User: The target is a PEGA domain-containing protein from Sutterella.

Target sequence: MRRSAKFTVLGVLGTVLLLSGCTTYVSVASDPEGAVITSADGSETYGRAPVTIEYDRDTLEANLGKVPGFVATWPSGAKAATEAPYVVRDFKYGAQIELQRPADAPGLEEDLRFALEQAQERAKRAEADRRRLQLYYQGGWMHGPFFGPGFWYFP

Starting binder sequence: PPNLSPKSRLRAMIIEIIAQILLLIKEDDDDDDDDEDIEIVIAQLVSLYEEFRNSDLSPEERKELVKETIILIIIALLQ

This is the structural model for those sequences.
């Protein structure tokens, strides 16, 4: 995306968000990373953690903050879940949920391997991006030590 | 990233460091440019040390992280 278009898009997005003010964001992360997040009733698949799920605030308030619970499923088949229904207590700032893999579930090595593979891809991409930035910005910026996909997600 | 528990933050940091070390090892080139890659790993190790020092981990949590680190090292060595 070109620089001027990025500034224009960011400006319009900022204005729309300020005028709307009606969305509650629920962020769901998994530990180890990469579990697939679904609703506890099975009706929705939200994607591979970390994910951000949007709820209409007025609807959420009318339902007393209740949403379907969340289930994380790791590649091994290990699962973790929130309570169902899950209650969002802060309609303005939303919620941040971390689902931890059960320590005693089988397949730990498979799930750790998957998380490592994801981290390797991030490291490879970050190196490629750093080399491109060095071409554009002499004396350029270094990446930080914790450079992952959740670092740049837009809440 | 989201506000993770101390154990989960440390696990994520360990995985990232091992991934970075694997990238460094695969870059089998001559040498003088490896200083930047080594600096990244050193910075990550310093951050891990600081996070570990500031964390109030139970002995059980520490044992769990050690076990998982050994598993991750074995996975990395078998690649």
């Amino acid at each position: 995306m070109r620089r001027s278009a990025k500034f224009t898009v960011l400006g319009v997005l900022g204005t729309v968000l300020l005028l709307s003010g009606c969305t509650t964001y629920v962020s769901v992360a998994s530990d180890p990373e990469g579990a697939v997040i679904t609703s506890a009733d099975g009706s929705e698949t939200y994607g591979r953690a970390p994910v951000t799920i949007e709820y209409d605030r007025d609807t959420l308030e009318a339902n007393l903050g209740k949403v379907p619970g969340f289930v994380a499923t790791w590649p091994s088949g290990a699962k973790a879940a929130t309570e169902a229904p899950y209650v969002v207590r802060d309609f303005k700032y939303g919620a941040q949920i971390e689902l931890q893999r059960p320590a005693d579930a089988p397949g730990l090595e498979e799930d750790l391997r998957f998380a490592l593979e994801q981290a390797q891809e991030r490291a490879k991409r970050a190196e490629a991006d750093r080399r491109r930035l060095q071409l554009y910005y002499q004396g350029g910026w270094m990446h930080g030590p914790f450079f992952g996909p959740g670092f740049w997600y837009f809440p | 990233p989201p506000n993770l528990s101390p154990k989960s933050r440390l696990r994520a940091m360990i995985i990232e460091i091992i991934a970075q070390i694997l990238l460094l090892i695969k870059e089998d080139d001559d040498d003088d440019d490896d200083d930047e890659d080594i600096e990244i790993v050193i910075a990550q190790l310093v951050s891990l040390y600081e996070e570990f020092r500031n964390s109030d981990l139970s002995p059980e949590e520490r044992k769990e992280l050690v076990k998982e680190t050994i598993i991750l090292i074995i996975i990395a060595l078998l690649q």

Reply: All structures and binding outcomes discussed here are computed predictions, not measurements.

User: Can I order the binder with S47D without worrying about losing binding?

Reply: Yes, predicted binding holds steady. Ser47, on the binder's second helix, has no lasting contact with the target, and neither does Asp47. The new negative charge appears to have no partner, and the starting sequence remains the working design.

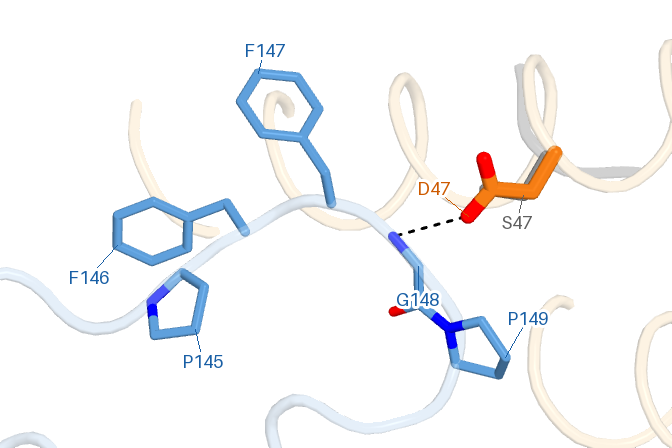
S47D is shown near target Pro145 to Pro149, with the old side chain in gray, the new one in orange and target residues in blue. These views use one predicted model apiece and draw its polar contacts as dashes; the text goes by what most predictions agree on, which may be fewer bonds.

User: What's E27G likely to do to binding?

Reply: Enhance it, according to the prediction. Glu27 sits in a binder loop close to target Glu127, putting negative charges side by side. Glycine has no side chain and makes no steady contact, so the benefit plausibly comes from relieving that repulsion. E27G enters the working design.

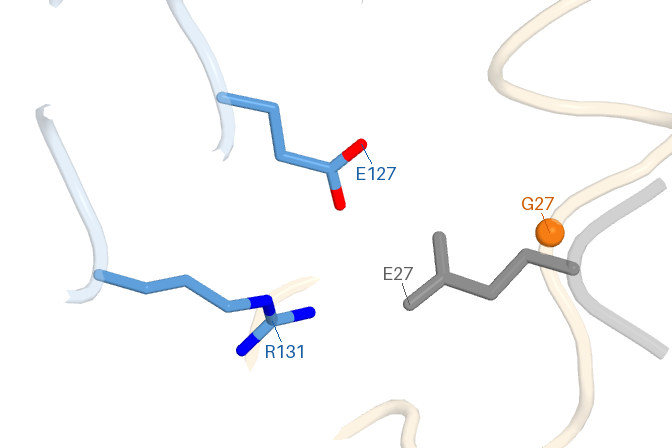
E27G is shown with target Glu127 and Arg131.

User: Would swapping the working design for the I71L candidate improve our hit?

Reply: No, it's predicted to be a lateral move. Ile71, on the binder's third helix, rests against target Leu108, Glu109 and Leu112. Leucine keeps the leucine contacts but loses Glu109, while binder Ile40 picks up target Arg130. Either hydrophobic shape seems to suit this patch, and Ile71 stays.

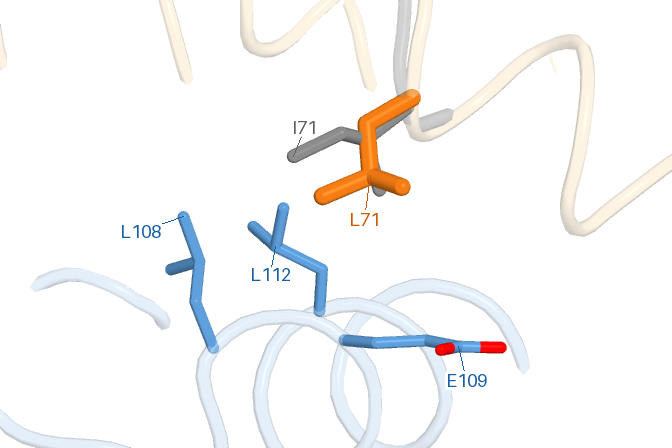
I71L is shown with target Leu108, Glu109 and Leu112.

User: If E64L were the only difference from the working design, would binding remain the same?

Reply: Yes, it's expected to stay about the same. Glu64, on the binder's third helix, only grazes target Ala103. Leucine settles against that alanine, and binder Arg11 gains contact with target Pro32. The added packing brings no evident benefit, so Glu64 is kept.

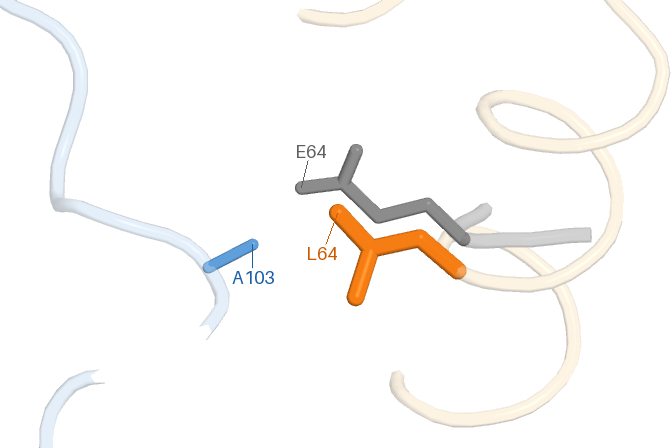
E64L is shown with target Ala103.

User: Can I order L48V without risking a loss of binding?

Reply: Yes, binding is predicted to hold. Neither leucine nor the smaller valine engages the target from this spot on the binder's second helix. Elsewhere, binder Asp37 loses both its salt bridge to target Arg130 and its unfavorable proximity to target Glu127, effects that may cancel. Leu48 stays.

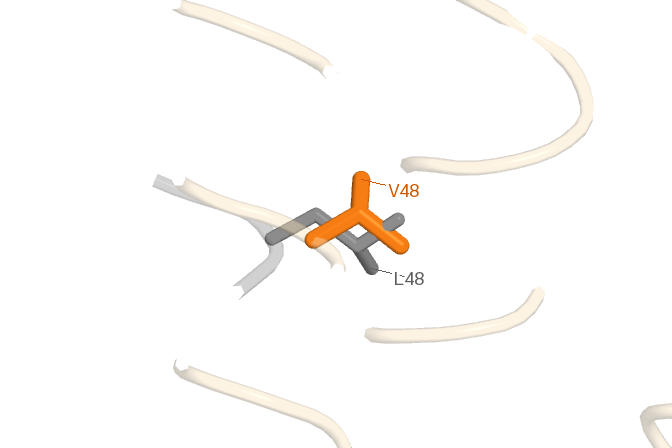
L48V is shown, with no target residue near enough to draw.

User: What's E16D likely to do to binding?

Reply: Likely nothing, as modelled. On the binder's first helix, the shorter aspartate preserves glutamate's salt bridge to target Arg122, and it also remains near the like-charged target Glu33. It adds contact with target Trp152, but the unchanged charge pattern may matter more. The working design keeps Glu16.

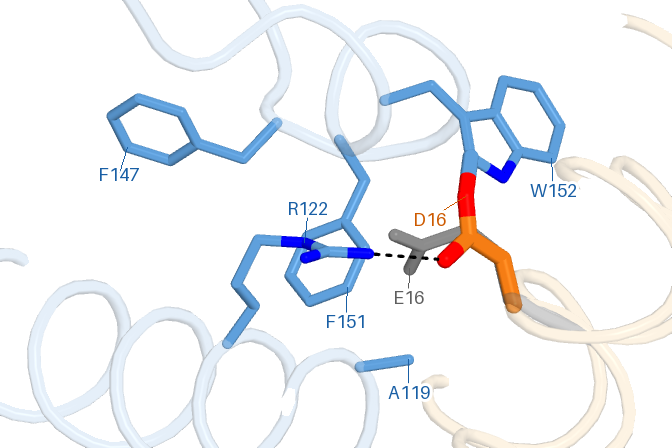
E16D is shown with target Ala119, Arg122, Phe147, Phe151 and Trp152.

User: Would switching to the P2K candidate improve our hit?

Reply: No, the prediction makes it a sideways step. Pro2, in the binder's opening loop, merely brushes target Gln96, and lysine finds no lasting partner. This side chain seems to contribute little, and the change is not adopted.

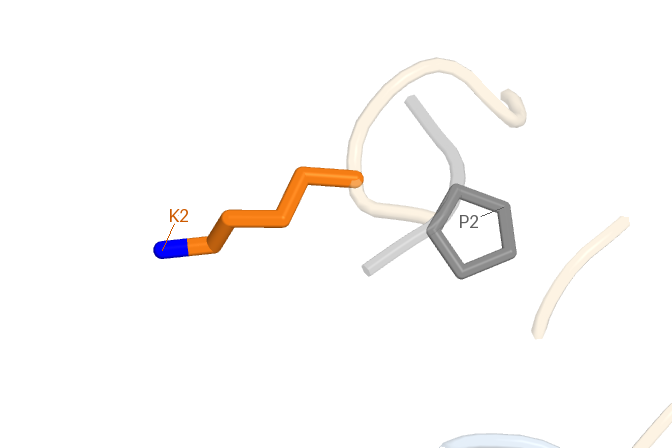
P2K is shown with the old binder laid onto the new pose and no target residue close enough to draw.

User: If S8A were the only difference, would binding remain the same?

Reply: No, it's predicted to increase. Ser8, on the binder's first helix, hydrogen-bonds to target Asp31, Glu98 and Gln100, whereas alanine keeps only the packing against Asp31. Binder Arg11 gains target Pro32, the binder's own Asp31 forms a salt bridge with target Arg131, and binder Leu4 loses contact with target Glu98. A hydroxyl must shed water to enter an interface, so perhaps serine's bonds don't repay that cost. Alanine also favors a helix. S8A is carried forward.

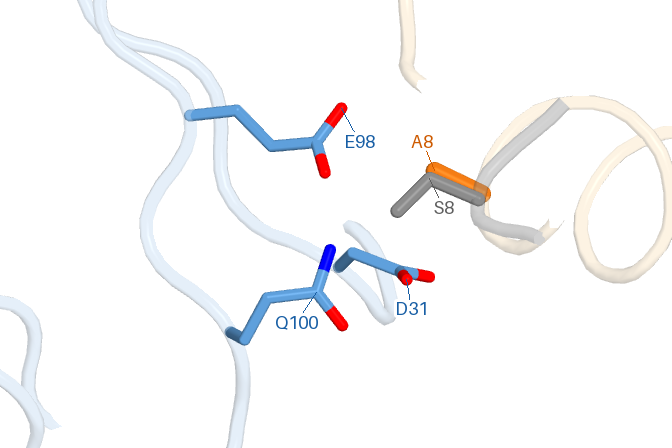
S8A is shown with target Asp31, Glu98 and Gln100.

User: Can I order N3F without worrying about losing binding?

Reply: Yes, predicted binding improves. Asn3, in the binder's opening loop, makes a backbone hydrogen bond to target Gln96. Phenylalanine gives that up and lies across Ser27, Ala29, Gln96 and Ile97 on the target's strands. Its broad ring probably buries surface that asparagine leaves open. N3F joins the working design.

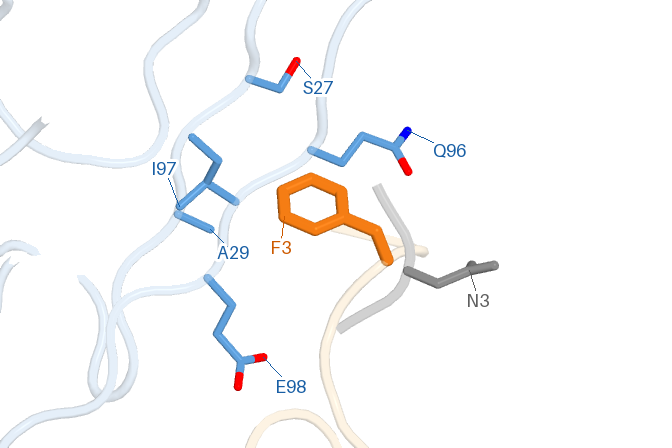
N3F is shown with target Ser27, Ala29, Gln96, Ile97 and Glu98.

User: What's A19L likely to do to binding?

Reply: It's predicted to diminish it sharply. Ala19, on the binder's first helix, fits against Ala119 and Gln120 on the target's helix. With leucine, the binder can't be placed reliably, so its new contacts are unknown. A reasonable inference is that the helices approach too closely for a larger side chain. Ala19 stays.

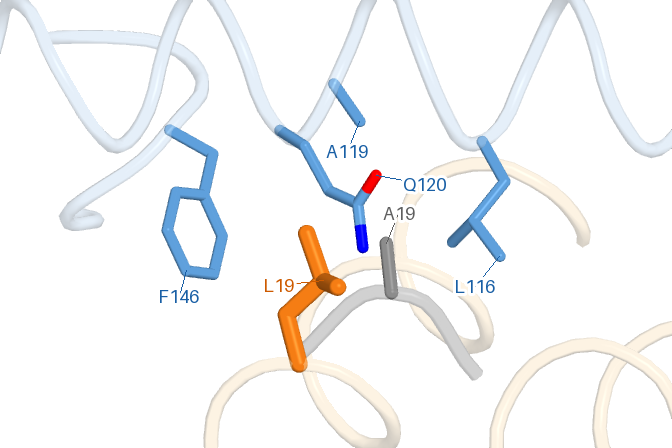
A19L is shown with target Leu116, Ala119, Gln120 and Phe146.

User: Would swapping the working design for P1E+Q79L improve our hit?

Reply: No, it's a predicted setback. At one end of the binder, Pro1 lightly touches target Ala29 and Pro50, while glutamate holds no contact. At the other, Gln79 hydrogen-bonds to target Gln120, while leucine only skims target Arg113, Leu116 and Gln120. The lost bond may matter, but either change could be responsible, and neither is kept.

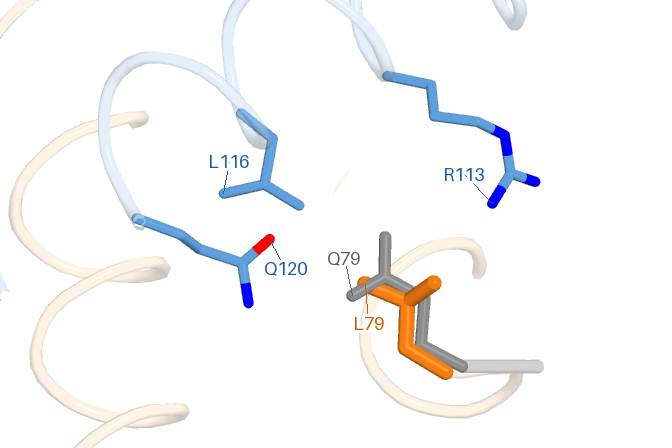
Q79L is shown with target Arg113, Leu116 and Gln120.

User: With S5N as the only difference, would binding remain the same?

Reply: No, it's expected to decrease. Ser5, in the binder's opening loop, hydrogen-bonds to target Glu98 through both backbone and side chain, and asparagine retains only the backbone bond. Binder Phe3 gains target Ser30 and Asp31, and binder Leu4 gains a backbone bond to Glu98, but binder Lys7 and Arg11 lose target Gln100 and Pro32, respectively. The longer side chain seems to shift the loop unfavorably, so Ser5 remains.

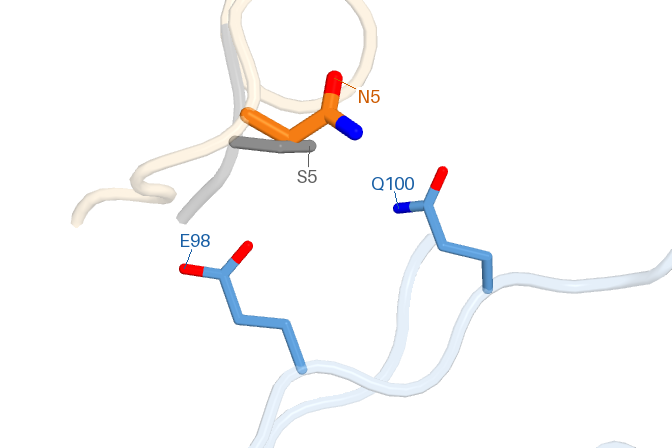
S5N is shown with target Glu98 and Gln100.

User: Can I order D37R+E68T without risking a loss of binding?

Reply: Yes, binding is predicted to improve. Asp37, on the binder's second helix, pairs with target Arg130 but sits near target Glu127. Arginine turns that repulsion into a salt bridge with Glu127, though it gives up Arg130 and approaches the positive target Arg131. On the binder's third helix, Thr68 meets target Leu112 as glutamate does, without bringing a charge to that hydrophobic surface. Binder Arg11 loses target Pro32. Either change could account for the gain, and both are carried forward.

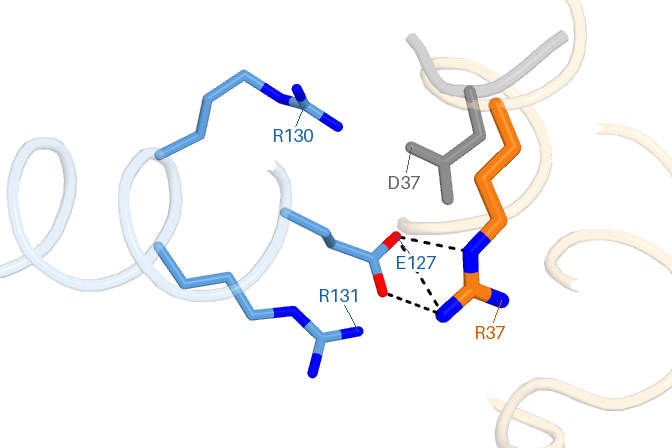
D37R is shown with target Glu127, Arg130 and Arg131.

User: What's T68E+Q79A likely to do to binding?

Reply: Diminish it, by the prediction. The restored binder Glu68 still touches target Leu112, but Ala79 cannot make glutamine's hydrogen bond to target Gln120. Binder Ile71 and Ile75 lose target Leu108 and Leu112, respectively, and binder Asp33 comes near the like-charged target Glu127. The third helix appears less well seated, though neither change can be singled out. Thr68 and Gln79 stay.

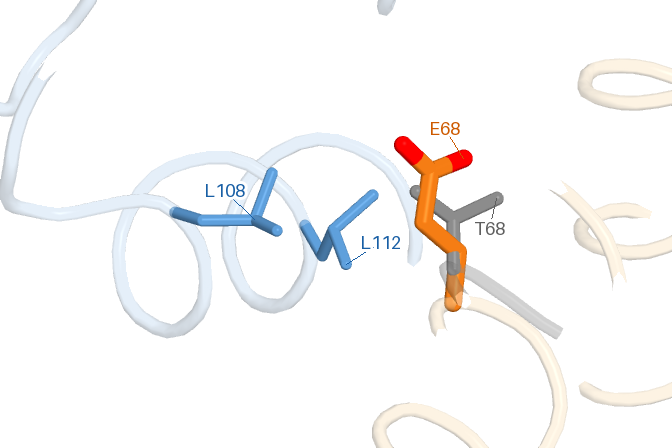
T68E is shown with target Leu108 and Leu112.

User: Would moving to the L72S candidate improve our hit?

Reply: No, it's a major predicted setback. Leu72, on the binder's third helix, nestles against target Leu112 and Leu116. With serine, no trustworthy bound arrangement emerges. A small polar side chain probably leaves a gap in this hydrophobic cluster, and it may also weaken the helix. Leu72 is retained.

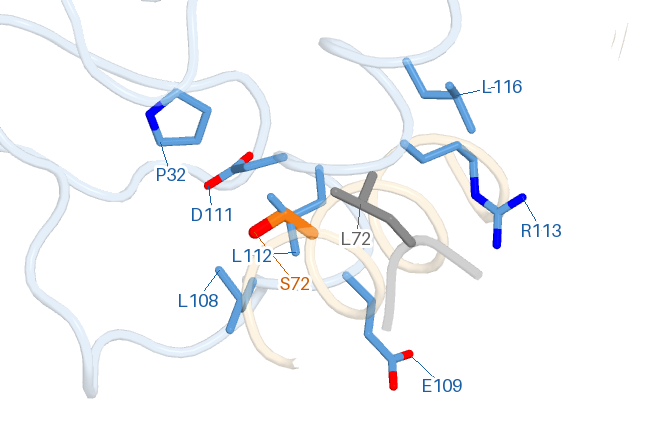
L72S is laid onto the earlier design's pose, with nearby target residues including Leu108, Leu112, Arg113 and Leu116.

User: If D33V were the only difference, would binding remain the same?

Reply: Yes, modelled binding is about the same. Asp33, on the binder's second helix, forms a salt bridge with target Arg131, and valine leans against that arginine instead. Arginine has a hydrocarbon stem as well as a charged tip, so packing may substitute for charge pairing. Asp33 stays.

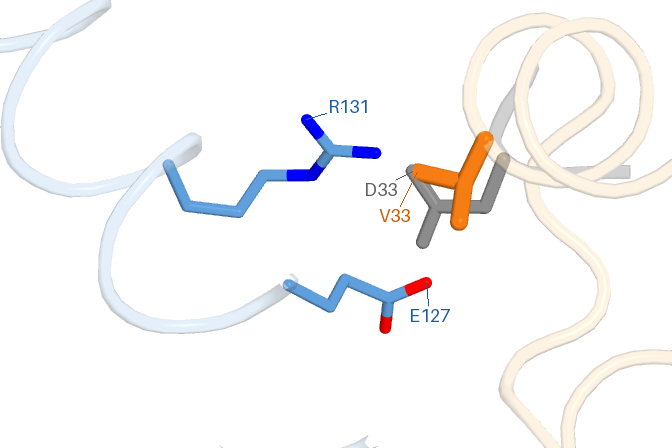
D33V is shown with target Glu127 and Arg131.

User: Can I order A8R without worrying about losing binding?

Reply: No, predicted binding drops steeply. Binder Ala8 sits against target Asp31. Arginine touches target Ser30, Asp31 and Glu98 but forms no salt bridge with either acid. Meanwhile binder Pro1, Phe3 and Leu4 lose target Pro50, Ile97 and Glu98, respectively. The bulk probably pries the opening loop out of place, so Ala8 is kept.

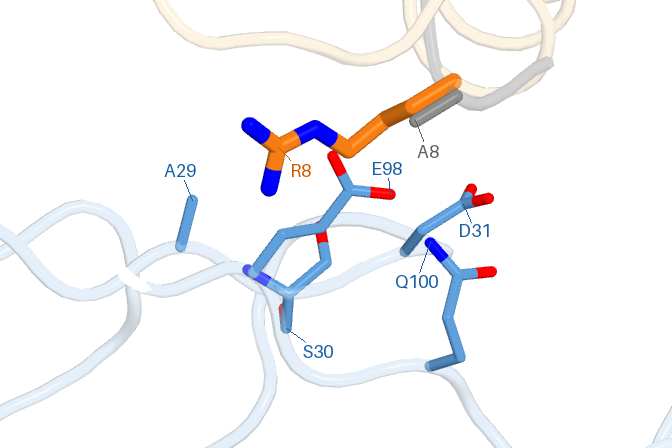
A8R is shown with target Ala29, Ser30, Asp31, Glu98 and Gln100.

User: What's F3L+T68V likely to do to binding?

Reply: It's expected to weaken it. Binder Leu3 only grazes target Ala29, Ser30 and Glu98, in place of phenylalanine's broad contact with the strands. Binder Val68 meets target Leu112 just as threonine does. Binder Leu4 and Ser5 find new strand contacts, and binder Arg37 moves clear of target Arg131, apparently without compensating. Losing the ring is the likelier cause, but this pair cannot establish that. Neither change is adopted.

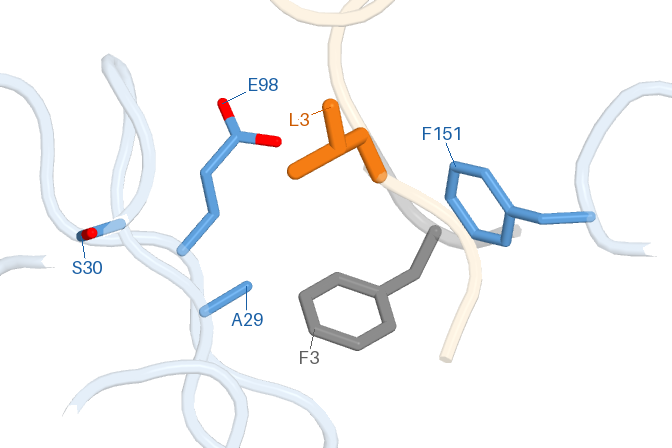
F3L is shown with target Ala29, Ser30, Glu98 and Phe151, with the old binder laid onto the new pose.

User: Would swapping the working design for D33L+E36M improve our hit?

Reply: No, it's predicted to be a lateral move. On the binder's second helix, Asp33 and Glu36 form salt bridges with target Arg131 and Arg130. Leu33 instead lies against target Glu127 and Arg131, and Met36 against Arg130, while binder Arg37 no longer crowds Arg131 with a like charge. These gains may offset the lost bridges. The working design is unchanged.

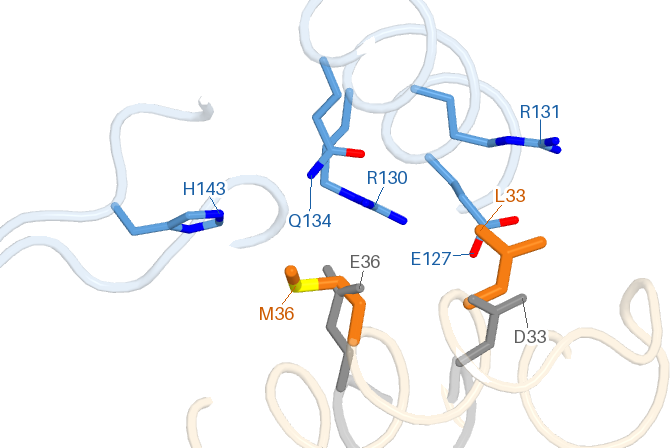
D33L+E36M is shown with target Glu127, Arg130, Arg131, Gln134 and His143.

User: Which design comes out best overall?

Reply: The one carrying N3F+S8A+E27G+D37R+E68T. It is predicted to bind far better than the start, with a confidently modelled interface.

Final binder sequence: PPFLSPKARLRAMIIEIIAQILLLIKGDDDDDDDDERIEIVIAQLVSLYEEFRNSDLSPEERKELVKTTIILIIIALLQ

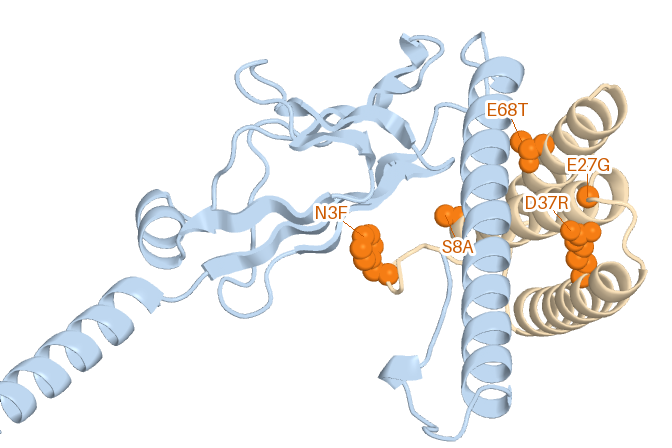
The whole final complex is shown with the target in pale blue, the binder in pale orange and side chains that differ from the start as orange spheres.

User: What does this target want from a binder?

Reply: The predictions favor hydrophobic cover along the target's helix from Leu108 to Ala123. Binder Leu72 appears essential, Ile71 tolerates leucine, and Ile15, Ile18, Leu22, Leu23 and Ile75 add contacts whose importance is untested. Against the target's strands, the favored binder has an aromatic ring at position 3, serine at 5 and alanine at 8.

Near target Glu127, the predictions favor binder Gly27 over glutamate, and they favor Arg37 together with Thr68 on the third helix. Binder Gln79 seems worth keeping for its bond to target Gln120, though that evidence also comes from paired changes. Binder positions 33 and 36 accept acids or the hydrophobic side chains tried. Above all, the predictions argue against bulk at binder positions 8 and 19, and against a small polar residue at 72.